# Shaping a minibinder against a class III-fold aminotransferase

The target was an actinomycete pyridoxal phosphate-dependent enzyme of the aminotransferase class III fold, or possibly one domain of it.

Target sequence: MLAAAADKTLEIVSRPEFLAHVRTVGAHLMERLRDLATRYPRIGDVRGLGLMIGLELVDRDGRPDTPLTLHLAHRGMDHGLILRTSRYGRGNVLKIRPPLIITTEEADLLCDRLETLFAAEAT

Its site ran from a helical face bearing Val13, Phe18, Leu19 and Arg23, across strands and loops around Leu49 and Met52, to the stretch from Lys95 to Ile101. The binder had 69 residues in four helices.

Starting design: SNEAEDLVVIAFALKARKNGVEPYDPEAYDLFEDNPEEVAAAIREIKEENPEISDETEEAVIDFVREWA

A model of the two together, with the target as the first chain:
């Protein structure tokens, strides 16, 4: 009983439908973020697994832009976004790490807010 | 890949569970990021118990976890 109760939460997140949800919304989010990168050249790369996606930020020479990354994370609060940055390496990756239960509609709202942020702050 | 995406979700959930945190709690990300080598070790244990997971997938997810932190 106790072992079964302890495993029930893990059983739920391991279910095929939950894993499929993360894969489906994650693929949608990745597609939206890669599309954003075609319009905002300061996004030099978009990479991740599932819903854990990083935006690597660069200057116009293609070099890591840590000051821009920190600036966007700070400014994100005024756009309704809580954004974290990478701590290892150059610190030039903006982390997109929504709750695993995020809906497609919520992912679209997140992307709309990200575009507003980049339009306002990433020259 | 589907296999890599599933593996990272399971490792995420196990780390949260070990610390008494629900996997969909915002704190779960902080726990996942706090000690990437502990997460890497958990991924190796999952692979040992589930040999159908490829060596390539195991390595890719461990690399991801280390870079993500």
């Amino acid at each position: 009983m106790l072992a079964a109760a302890a495993d029930k939460t893990l059983e739920i997140v391991s279910r095929p439908e939950f894993l499929a949800h993360v894969r489906t919304v994650g693929a949608h989010l990745m597609e939206r973020l890669r599309d954003l990168a075609t319009r905002y050249p300061r996004i030099g790369d978009v990479r991740g697994l599932g819903l854990m996606i990083g935006l690597e930020l660069v200057d116009r020479d293609g070099r890591p832009d840590t000051p821009l990354t920190l600036h966007l994370a700070h400014r994100g609060m005024d756009h309704g976004l809580i954004l974290r940055t990478s701590r290892y390496g150059r610190g030039n990756v903006l982390k997109i790490r929504p709750p695993l239960i995020i809906t497609t509609e919520e992912a679209d709202l997140l992307c709309d807010r990200l575009e507003t942020l980049f339009a306002a702050e990433a020259t | 890949s589907n296999e890599a995406e599933d593996l990272v979700v399971i490792a995420f959930a196990l780390k949260a569970r070990k610390n008494g945190v629900e996997p969909y709690d915002p704190e779960a990300y902080d726990l996942f990021e706090d000690n990437p080598e502990e997460v890497a070790a958990a991924i190796r244990e999952i692979k040992e118990e589930n040999p159908e997971i490829s060596d390539e997938t195991e390595e890719a997810v461990i690399d991801f976890v280390r870079e993500w932190a």

All structures and binding outcomes here were computed, not measured. Each step applied substitutions to the running best binder, initially the starting design.

## 1. Asn2→Asp/Ala4→Glu

In the binder's first helix, Asn2 lay against target Arg23, and Ala4 grazed target Leu49. The variant brought no predicted gain or loss in binding, so the starting design stayed. Asp2 added a salt bridge to target Arg23 and Glu4 leaned on target Leu49, but near the exposed end of a helix, such contacts may be worth little.

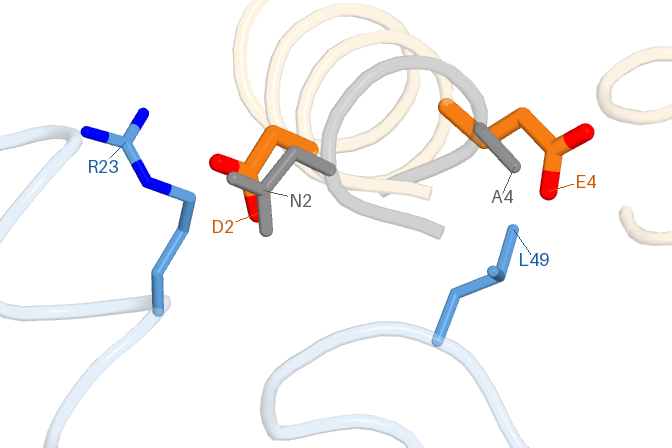
Asn2→Asp/Ala4→Glu beside target Arg23 and Leu49, with old side chains gray, new ones orange and target residues blue. Each close-up shows one of several predicted models, with close polar atoms joined by dashes; only those that persist from model to model count as bonds in the text.

## 2. Phe12→Ile/Arg17→Gly/Glu22→Lys/Asp30→Ala

Binder Phe12 rested on target Met52 and Leu100, Arg17 brushed target Lys8 and Thr9, Glu22 had no lasting partner, and Asp30 paired with target Arg97. With these changes, the binder was predicted to bind less readily, and they were dropped. Ile12 hardly reached the old partners, and Ala30 gave up the salt bridge. Either loss could have mattered, as could a helix-loosening glycine.

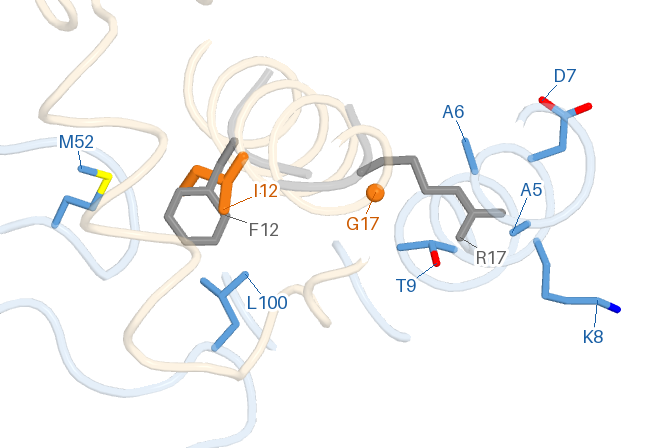
Phe12→Ile/Arg17→Gly, with target Lys8, Thr9, Met52 and Leu100.

## 3. Ala4→Trp/Glu5→Asp/Tyr29→Asp/Trp68→Met

Binder Ala4 skimmed target Leu49, while Glu5 touched target Arg23, Leu49 and Gly50. Binder Tyr29 covered target Met52, Arg97 and Pro98, hydrogen-bonding to the proline's backbone, and Trp68 spanned target Met52, Ile53, Lys95 and Arg97.

What the variant did to predicted binding was reduce it sharply, and it was discarded. Asp29 formed a salt bridge with target Arg97 but abandoned Met52 and Pro98, while Met68 lost the backbone hydrogen bond to target Lys95. Removing these broad aromatic rings probably outweighed Asp5's new hydrogen bond to the target's Gly50 backbone.

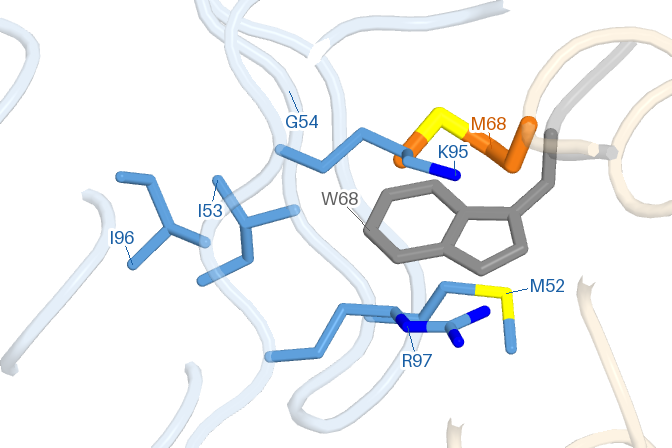
Trp68→Met among target Met52, Ile53, Gly54, Lys95 and Arg97.

## 4. Ile10→Gly/Ala13→Gly/Tyr29→Val/Phe32→Pro

Binder Ile10 grazed target Ser14, and Ala13 sat on target Val13. In the second helix, Tyr29 and Phe32 shared target Met52. The predicted advantage went to the running best, by a wide margin. Neither Val29 nor Pro32 reached target Met52, and the binder's Asp30 and Glu33 lost their salt bridges to target Arg97. Glycine and proline also suit helices poorly, so the fold may have suffered too.

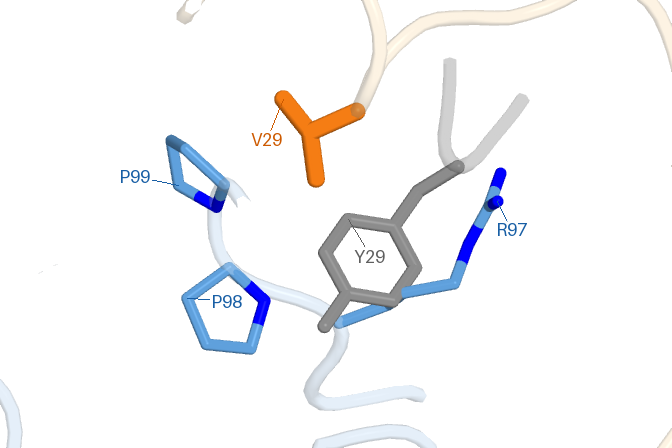
Tyr29→Val near target Arg97, Pro98 and Pro99, with the old binder laid onto the new pose.

## 5. Glu5→Asp/Ala13→Gln

Binder Glu5 lay across target Arg23, Leu49 and Gly50, while Ala13 touched only target Val13. The predicted effect was stronger binding, and this variant became the running best.

Asp5 hydrogen-bonded to the backbone of target Gly50. Gln13 did the same with target Val13 and also reached target Phe18, while binder Ile10 settled against target Ser14 and Leu19. A short carboxylate and a longer amide seemed well sized for these backbone groups, though their contributions could not be separated.

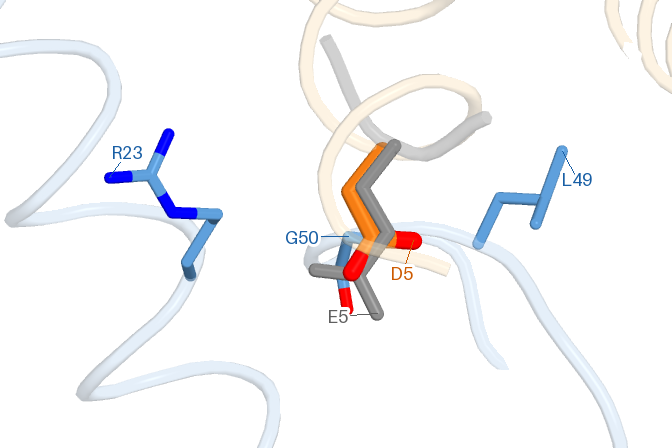
Glu5→Asp beside target Arg23, Leu49 and Gly50.

## 6. Asn2→Gly/Phe12→Tyr/Phe64→Tyr/Ala69→Tyr

Binder Asn2 touched target Arg23, Phe12 now met target Leu100, and Phe64 covered target Gly48, Leu49 and Met52. The terminal Ala69 skimmed target Arg87, Tyr88 and Lys95. The computed binding outlook was strongly negative, and nothing was kept.

Tyr12 moved to target Met52, Tyr64 traded packing on that methionine for a hydrogen bond to its backbone, and Tyr69 hydrogen-bonded to target Arg87 through the main chain. Binder Gln13 lost its hydrogen bond. The hydroxyls may have fitted poorly on this largely nonpolar surface.

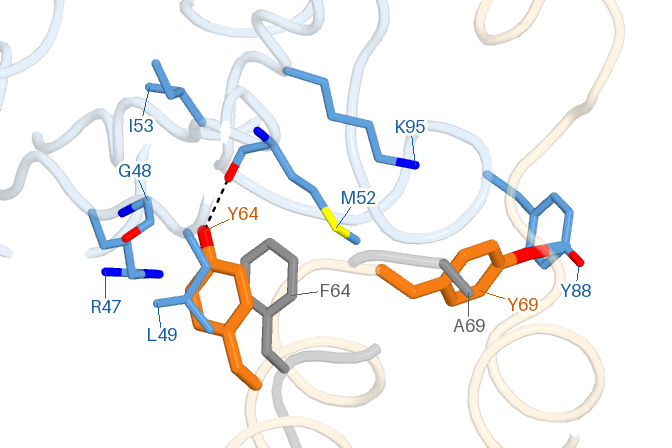
Phe64→Tyr/Ala69→Tyr, with target Gly48, Leu49, Met52 and Tyr88.

## 7. Asn2→Asp/Tyr24→His

Binder Asn2 rested on target Arg23, and the loop residue Tyr24 on target Ile101. The variant came out with no predicted gain or loss and was not adopted. His24 preserved the contact, suggesting that a smaller ring sufficed. Asp2 again paired with target Arg23 without evident benefit.

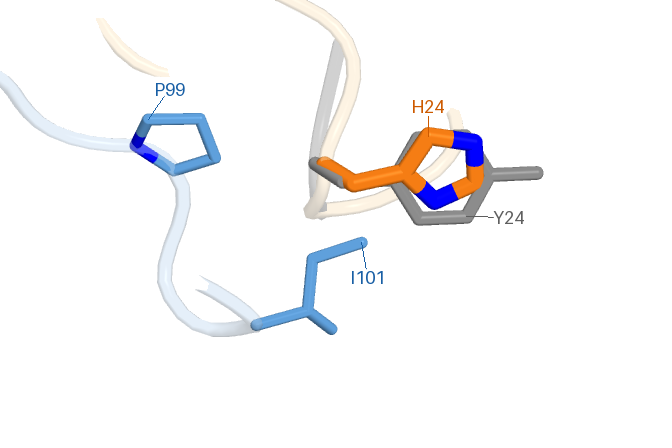
Tyr24→His beside target Pro99 and Ile101.

## 8. Asn2→Asp/Phe12→Leu/Asp25→Ser/Pro26→Glu

Binder Asn2 met target Arg23, and Phe12 met target Leu100. Asp25 had no stable contact, while Pro26, in the second helix, just reached target Arg97. So altered, the binder was predicted to bind more readily, and it became the running best.

Glu26 bridged target Arg84 and Arg97. Leu12 kept target Leu100, and binder Tyr24 gained target Phe18 and Leu100. Since Asp2's salt bridge had not helped earlier and Ser25 had no steady partner, the added charge pairing and the less bulky leucine were the likelier causes.

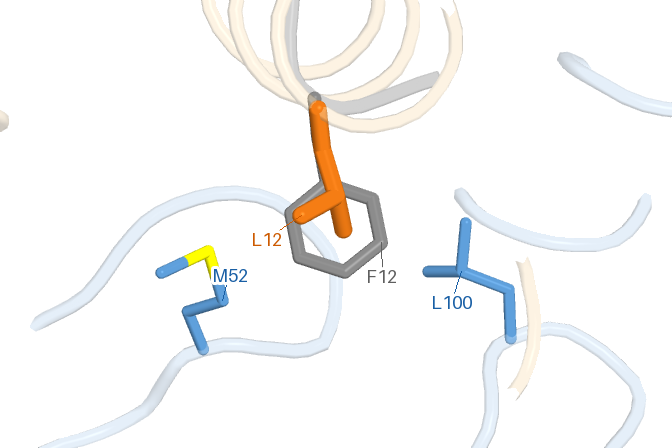
Phe12→Leu near target Met52 and Leu100.

## 9. Val9→Asp/Gln13→Tyr/Glu26→Gln/Asn50→Glu

Binder Val9 nestled among target Leu19, Val22 and Leu100, Gln13 held the target's Val13 backbone, and Glu26 paired with target Arg84 and Arg97. Asn50 brushed target Leu2 and Leu10. Relative to the running best, the variant greatly reduced predicted binding and was rejected.

Asp9 left the hydrophobic patch for the backbone of target Leu51, and Tyr13 shifted to target Ile12. Gln26 hydrogen-bonded to target Arg97 but could form no salt bridge. Putting a charge in valine's nonpolar seat was plausibly the largest cost.

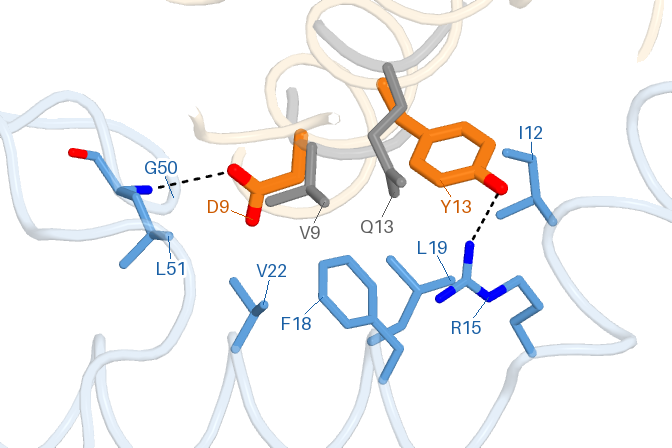
Val9→Asp/Gln13→Tyr, with target Ile12, Leu19, Val22 and Leu51.

## 10. Gln13→Val/Leu14→Gln/Glu49→Lys/Phe64→Tyr

Binder Gln13 engaged target Val13, Phe18 and Leu100. Leu14 touched target Thr9, Glu49 touched target Leu2, and Phe64 lay over target Gly48, Leu49 and Met52. The computed comparison favored the running best, which stayed.

The binder's new valine retained only target Val13, without the hydrogen bond, while Gln14 and Lys49 found no steady partners. Tyr64 repeated its exchange from step 6. Several small losses probably added up.

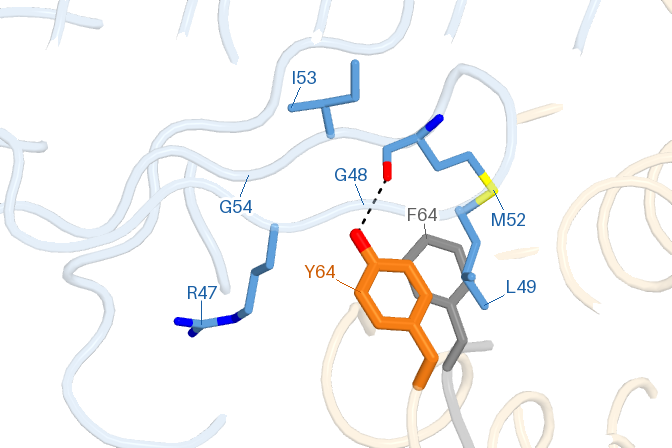
Phe64→Tyr over target Gly48, Leu49 and Met52.

## 11. Asp2→Glu/Ile10→Thr/Arg17→Tyr/Asp34→Gln

Binder Asp2 and Asp34 paired with target Arg23 and Arg87, respectively. Ile10 lay on target Val13, Ser14 and Leu19, and Arg17 on target Thr9. The expected effect was weaker binding, so the variant was set aside.

Glu2 and Tyr17 kept their partners, but Thr10 touched target Leu10 instead, and Gln34 lost the salt bridge. That pointed to reduced hydrophobic cover, the missing charge, or both.

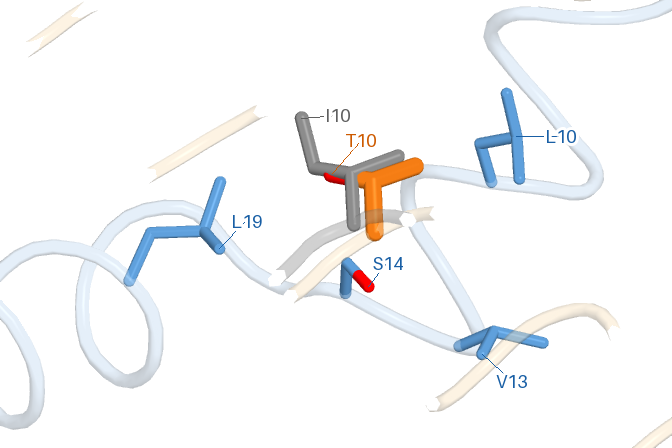
Ile10→Thr near target Leu10, Val13, Ser14 and Leu19.

## 12. Leu12→Phe/Phe32→Arg

Binder Leu12 sat against target Leu100, and Phe32 against target Met52. The modelled outlook for binding was markedly negative, and both residues stayed as they were.

Arg32 left target Met52 to hydrogen-bond with the target's Pro98 backbone, Phe12 moved onto the methionine, and binder Gln13 lost its hydrogen bond. Earlier running bests had accommodated Phe12, so suspicion fell mainly on the arginine, a positive charge introduced near an already basic surface.

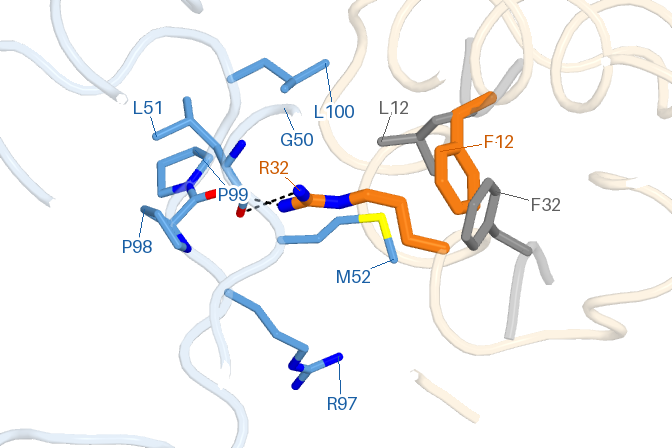
Leu12→Phe/Phe32→Arg around target Met52, Arg97, Pro98 and Leu100.

## 13. Ile10→Met/Tyr24→His

Binder Ile10 covered target Val13, Ser14 and Leu19, while Tyr24 touched target Phe18, Leu100 and Ile101. This variant was predicted neither to gain nor to lose, leaving the running best in place. Met10 kept isoleucine's partners, and His24 gave up only target Phe18. Both positions appeared to tolerate similar side chains.

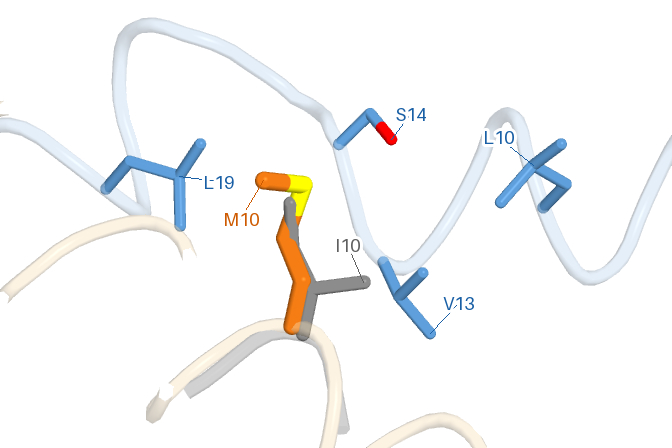
Ile10→Met against target Val13, Ser14 and Leu19.

## 14. Glu49→Lys/Ala69→Ile

In the binder's third helix, Glu49 touched target Leu2, and at its C-terminus Ala69 touched target Tyr88. The changed binder was expected to bind less readily and was not kept.

Ile69 retained target Tyr88 and added a main-chain hydrogen bond with target Arg87. Lys49 lost its contact, as in step 10. Charge reversal may have been unwelcome against this arginine-rich site, but the contacts alone explained little.

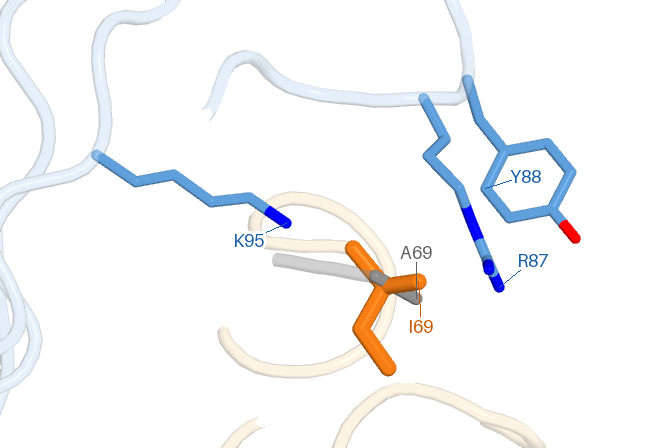
Ala69→Ile beside target Arg87, Tyr88 and Lys95.

## 15. Ile10→Met/Ile62→Glu

Binder Ile10 lay along target Val13, Ser14 and Leu19, whereas Ile62, in the fourth helix, made no lasting target contact. The substitutions did essentially nothing to predicted binding and were not carried forward. Met10 again reproduced isoleucine's contacts, and Glu62 stayed out of the interface, consistent with the tie.

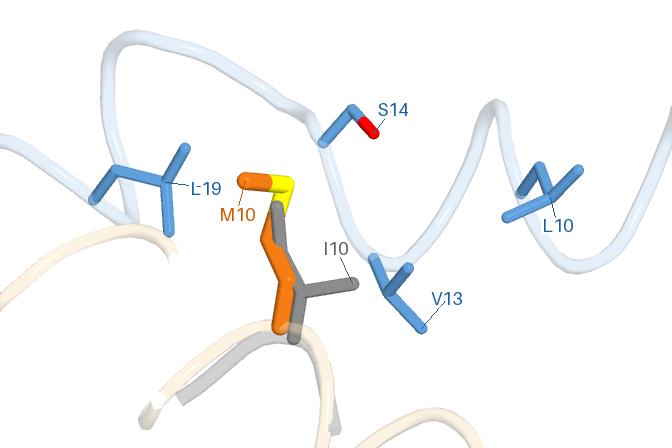
Ile10→Met, with target Leu10, Val13, Ser14 and Leu19.

## 16. Val9→Trp/Ile10→Ser

Binder Val9 and Ile10 flanked target Leu19, the valine also meeting target Val22 and Leu100, and the isoleucine target Val13 and Ser14. The running best held a large predicted advantage and remained.

Trp9 kept valine's partners, but Ser10 had none, and the pose shifted, with binder residues 2, 4 and 5 losing contacts. The bulky indole may have levered the helix aside just as serine removed its neighboring support.

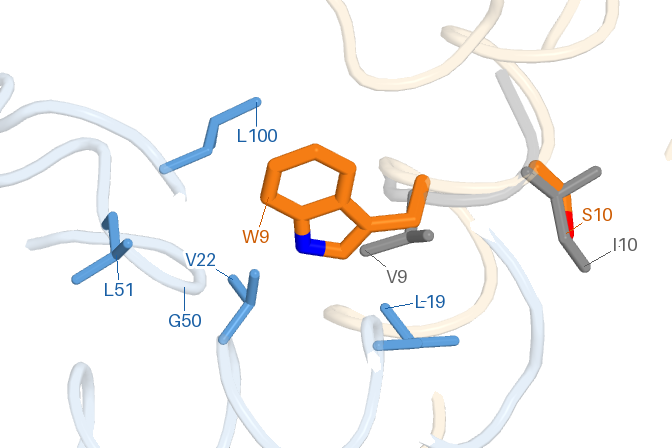
Val9→Trp/Ile10→Ser near target Leu19, Val22 and Leu100, with the old binder laid onto the new pose.

## 17. Asp5→Glu/Glu26→Pro

Binder Asp5 hydrogen-bonded to the target's Gly50 backbone, and Glu26 bridged target Arg84 and Arg97. Restoring the original residues was predicted to weaken binding, so neither was kept. Glu5 touched target Leu49 and Gly50 without the hydrogen bond, and Pro26 lost the salt bridges. This suggested that at least one of those polar interactions mattered.

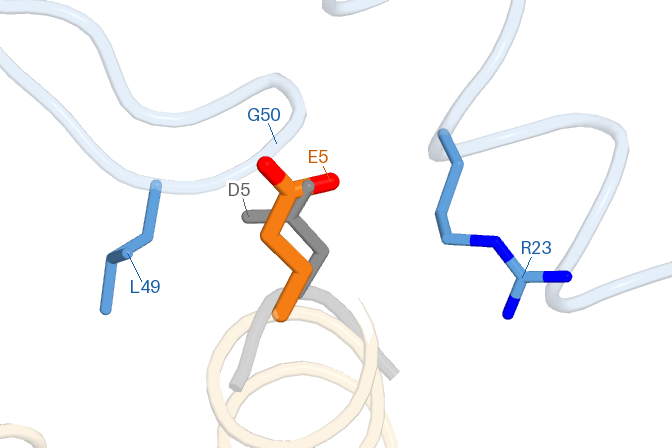
Asp5→Glu near target Arg23, Leu49 and Gly50.

## 18. Leu12→Asp/Arg66→Glu

Binder Leu12 rested on target Leu100, while Arg66 had no steady target partner. The predicted binding outlook was decidedly negative, and the variant was dropped.

Asp12 formed a salt bridge with target Arg97 but left target Leu100, and binder Gln13 lost target Phe18 and Leu100. With Glu66 still outside the interface, the likelier cause was a charge disrupting the hydrophobic cluster.

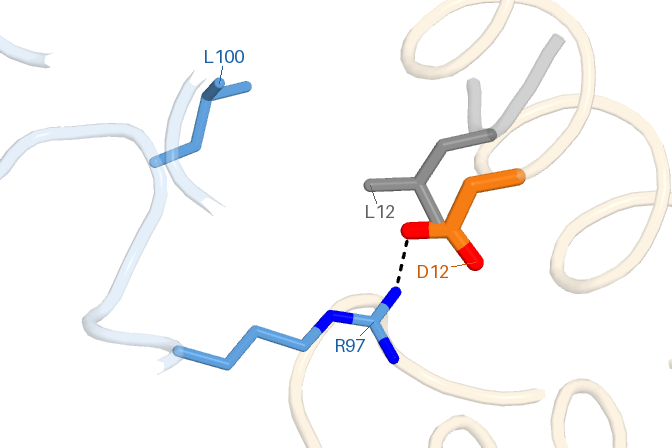
Leu12→Asp with target Arg97 and Leu100.

## The final design and what the target wants

The best design came from step 8 and carried Asn2→Asp/Glu5→Asp/Phe12→Leu/Ala13→Gln/Asp25→Ser/Pro26→Glu. It was predicted to bind better than the start, with a confidently modelled interface.

Final design: SDEADDLVVIALQLKARKNGVEPYSEEAYDLFEDNPEEVAAAIREIKEENPEISDETEEAVIDFVREWA

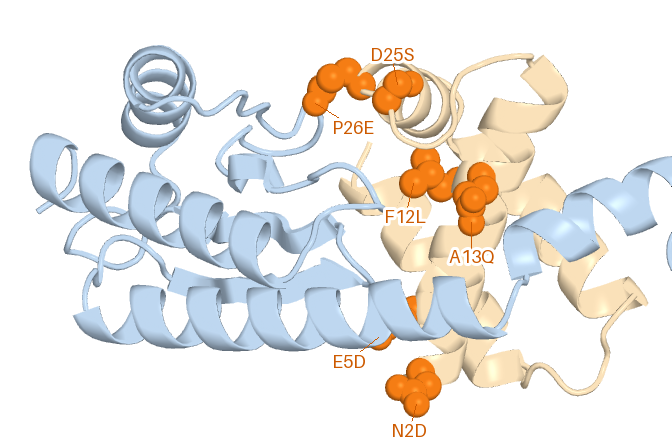
The whole final complex, with the target pale blue, the binder pale orange and side chains that differ from the start as orange spheres.

The predictions favored a binder whose first helix laid moderately sized hydrophobic side chains against the target's Val13, Leu19, Val22 and Leu100: valine at 9, isoleucine or methionine at 10, and leucine at 12. Beside them, binder Asp5 and Gln13 suited the backbone of target Gly50 and Val13. The binder's Tyr29, Phe32, Phe64 and Trp68 surrounded target Met52 and were best left alone, while its acidic Glu26, Asp30, Glu33 and Asp34 complemented the target's Arg84, Arg87, Lys95 and Arg97. Binder position 2 accepted asparagine or aspartate, and 24 tyrosine or histidine.

The predictions disfavored variants with charges at binder positions 9, 12, 29 or 32, great bulk at 9, small or polar residues at 10, lysine at 49, or tyrosine at 64. These were all tested alongside other substitutions, so individual blame remained an inference. The recurring pattern was that a new salt bridge or hydrogen bond did not make up for lost hydrophobic packing.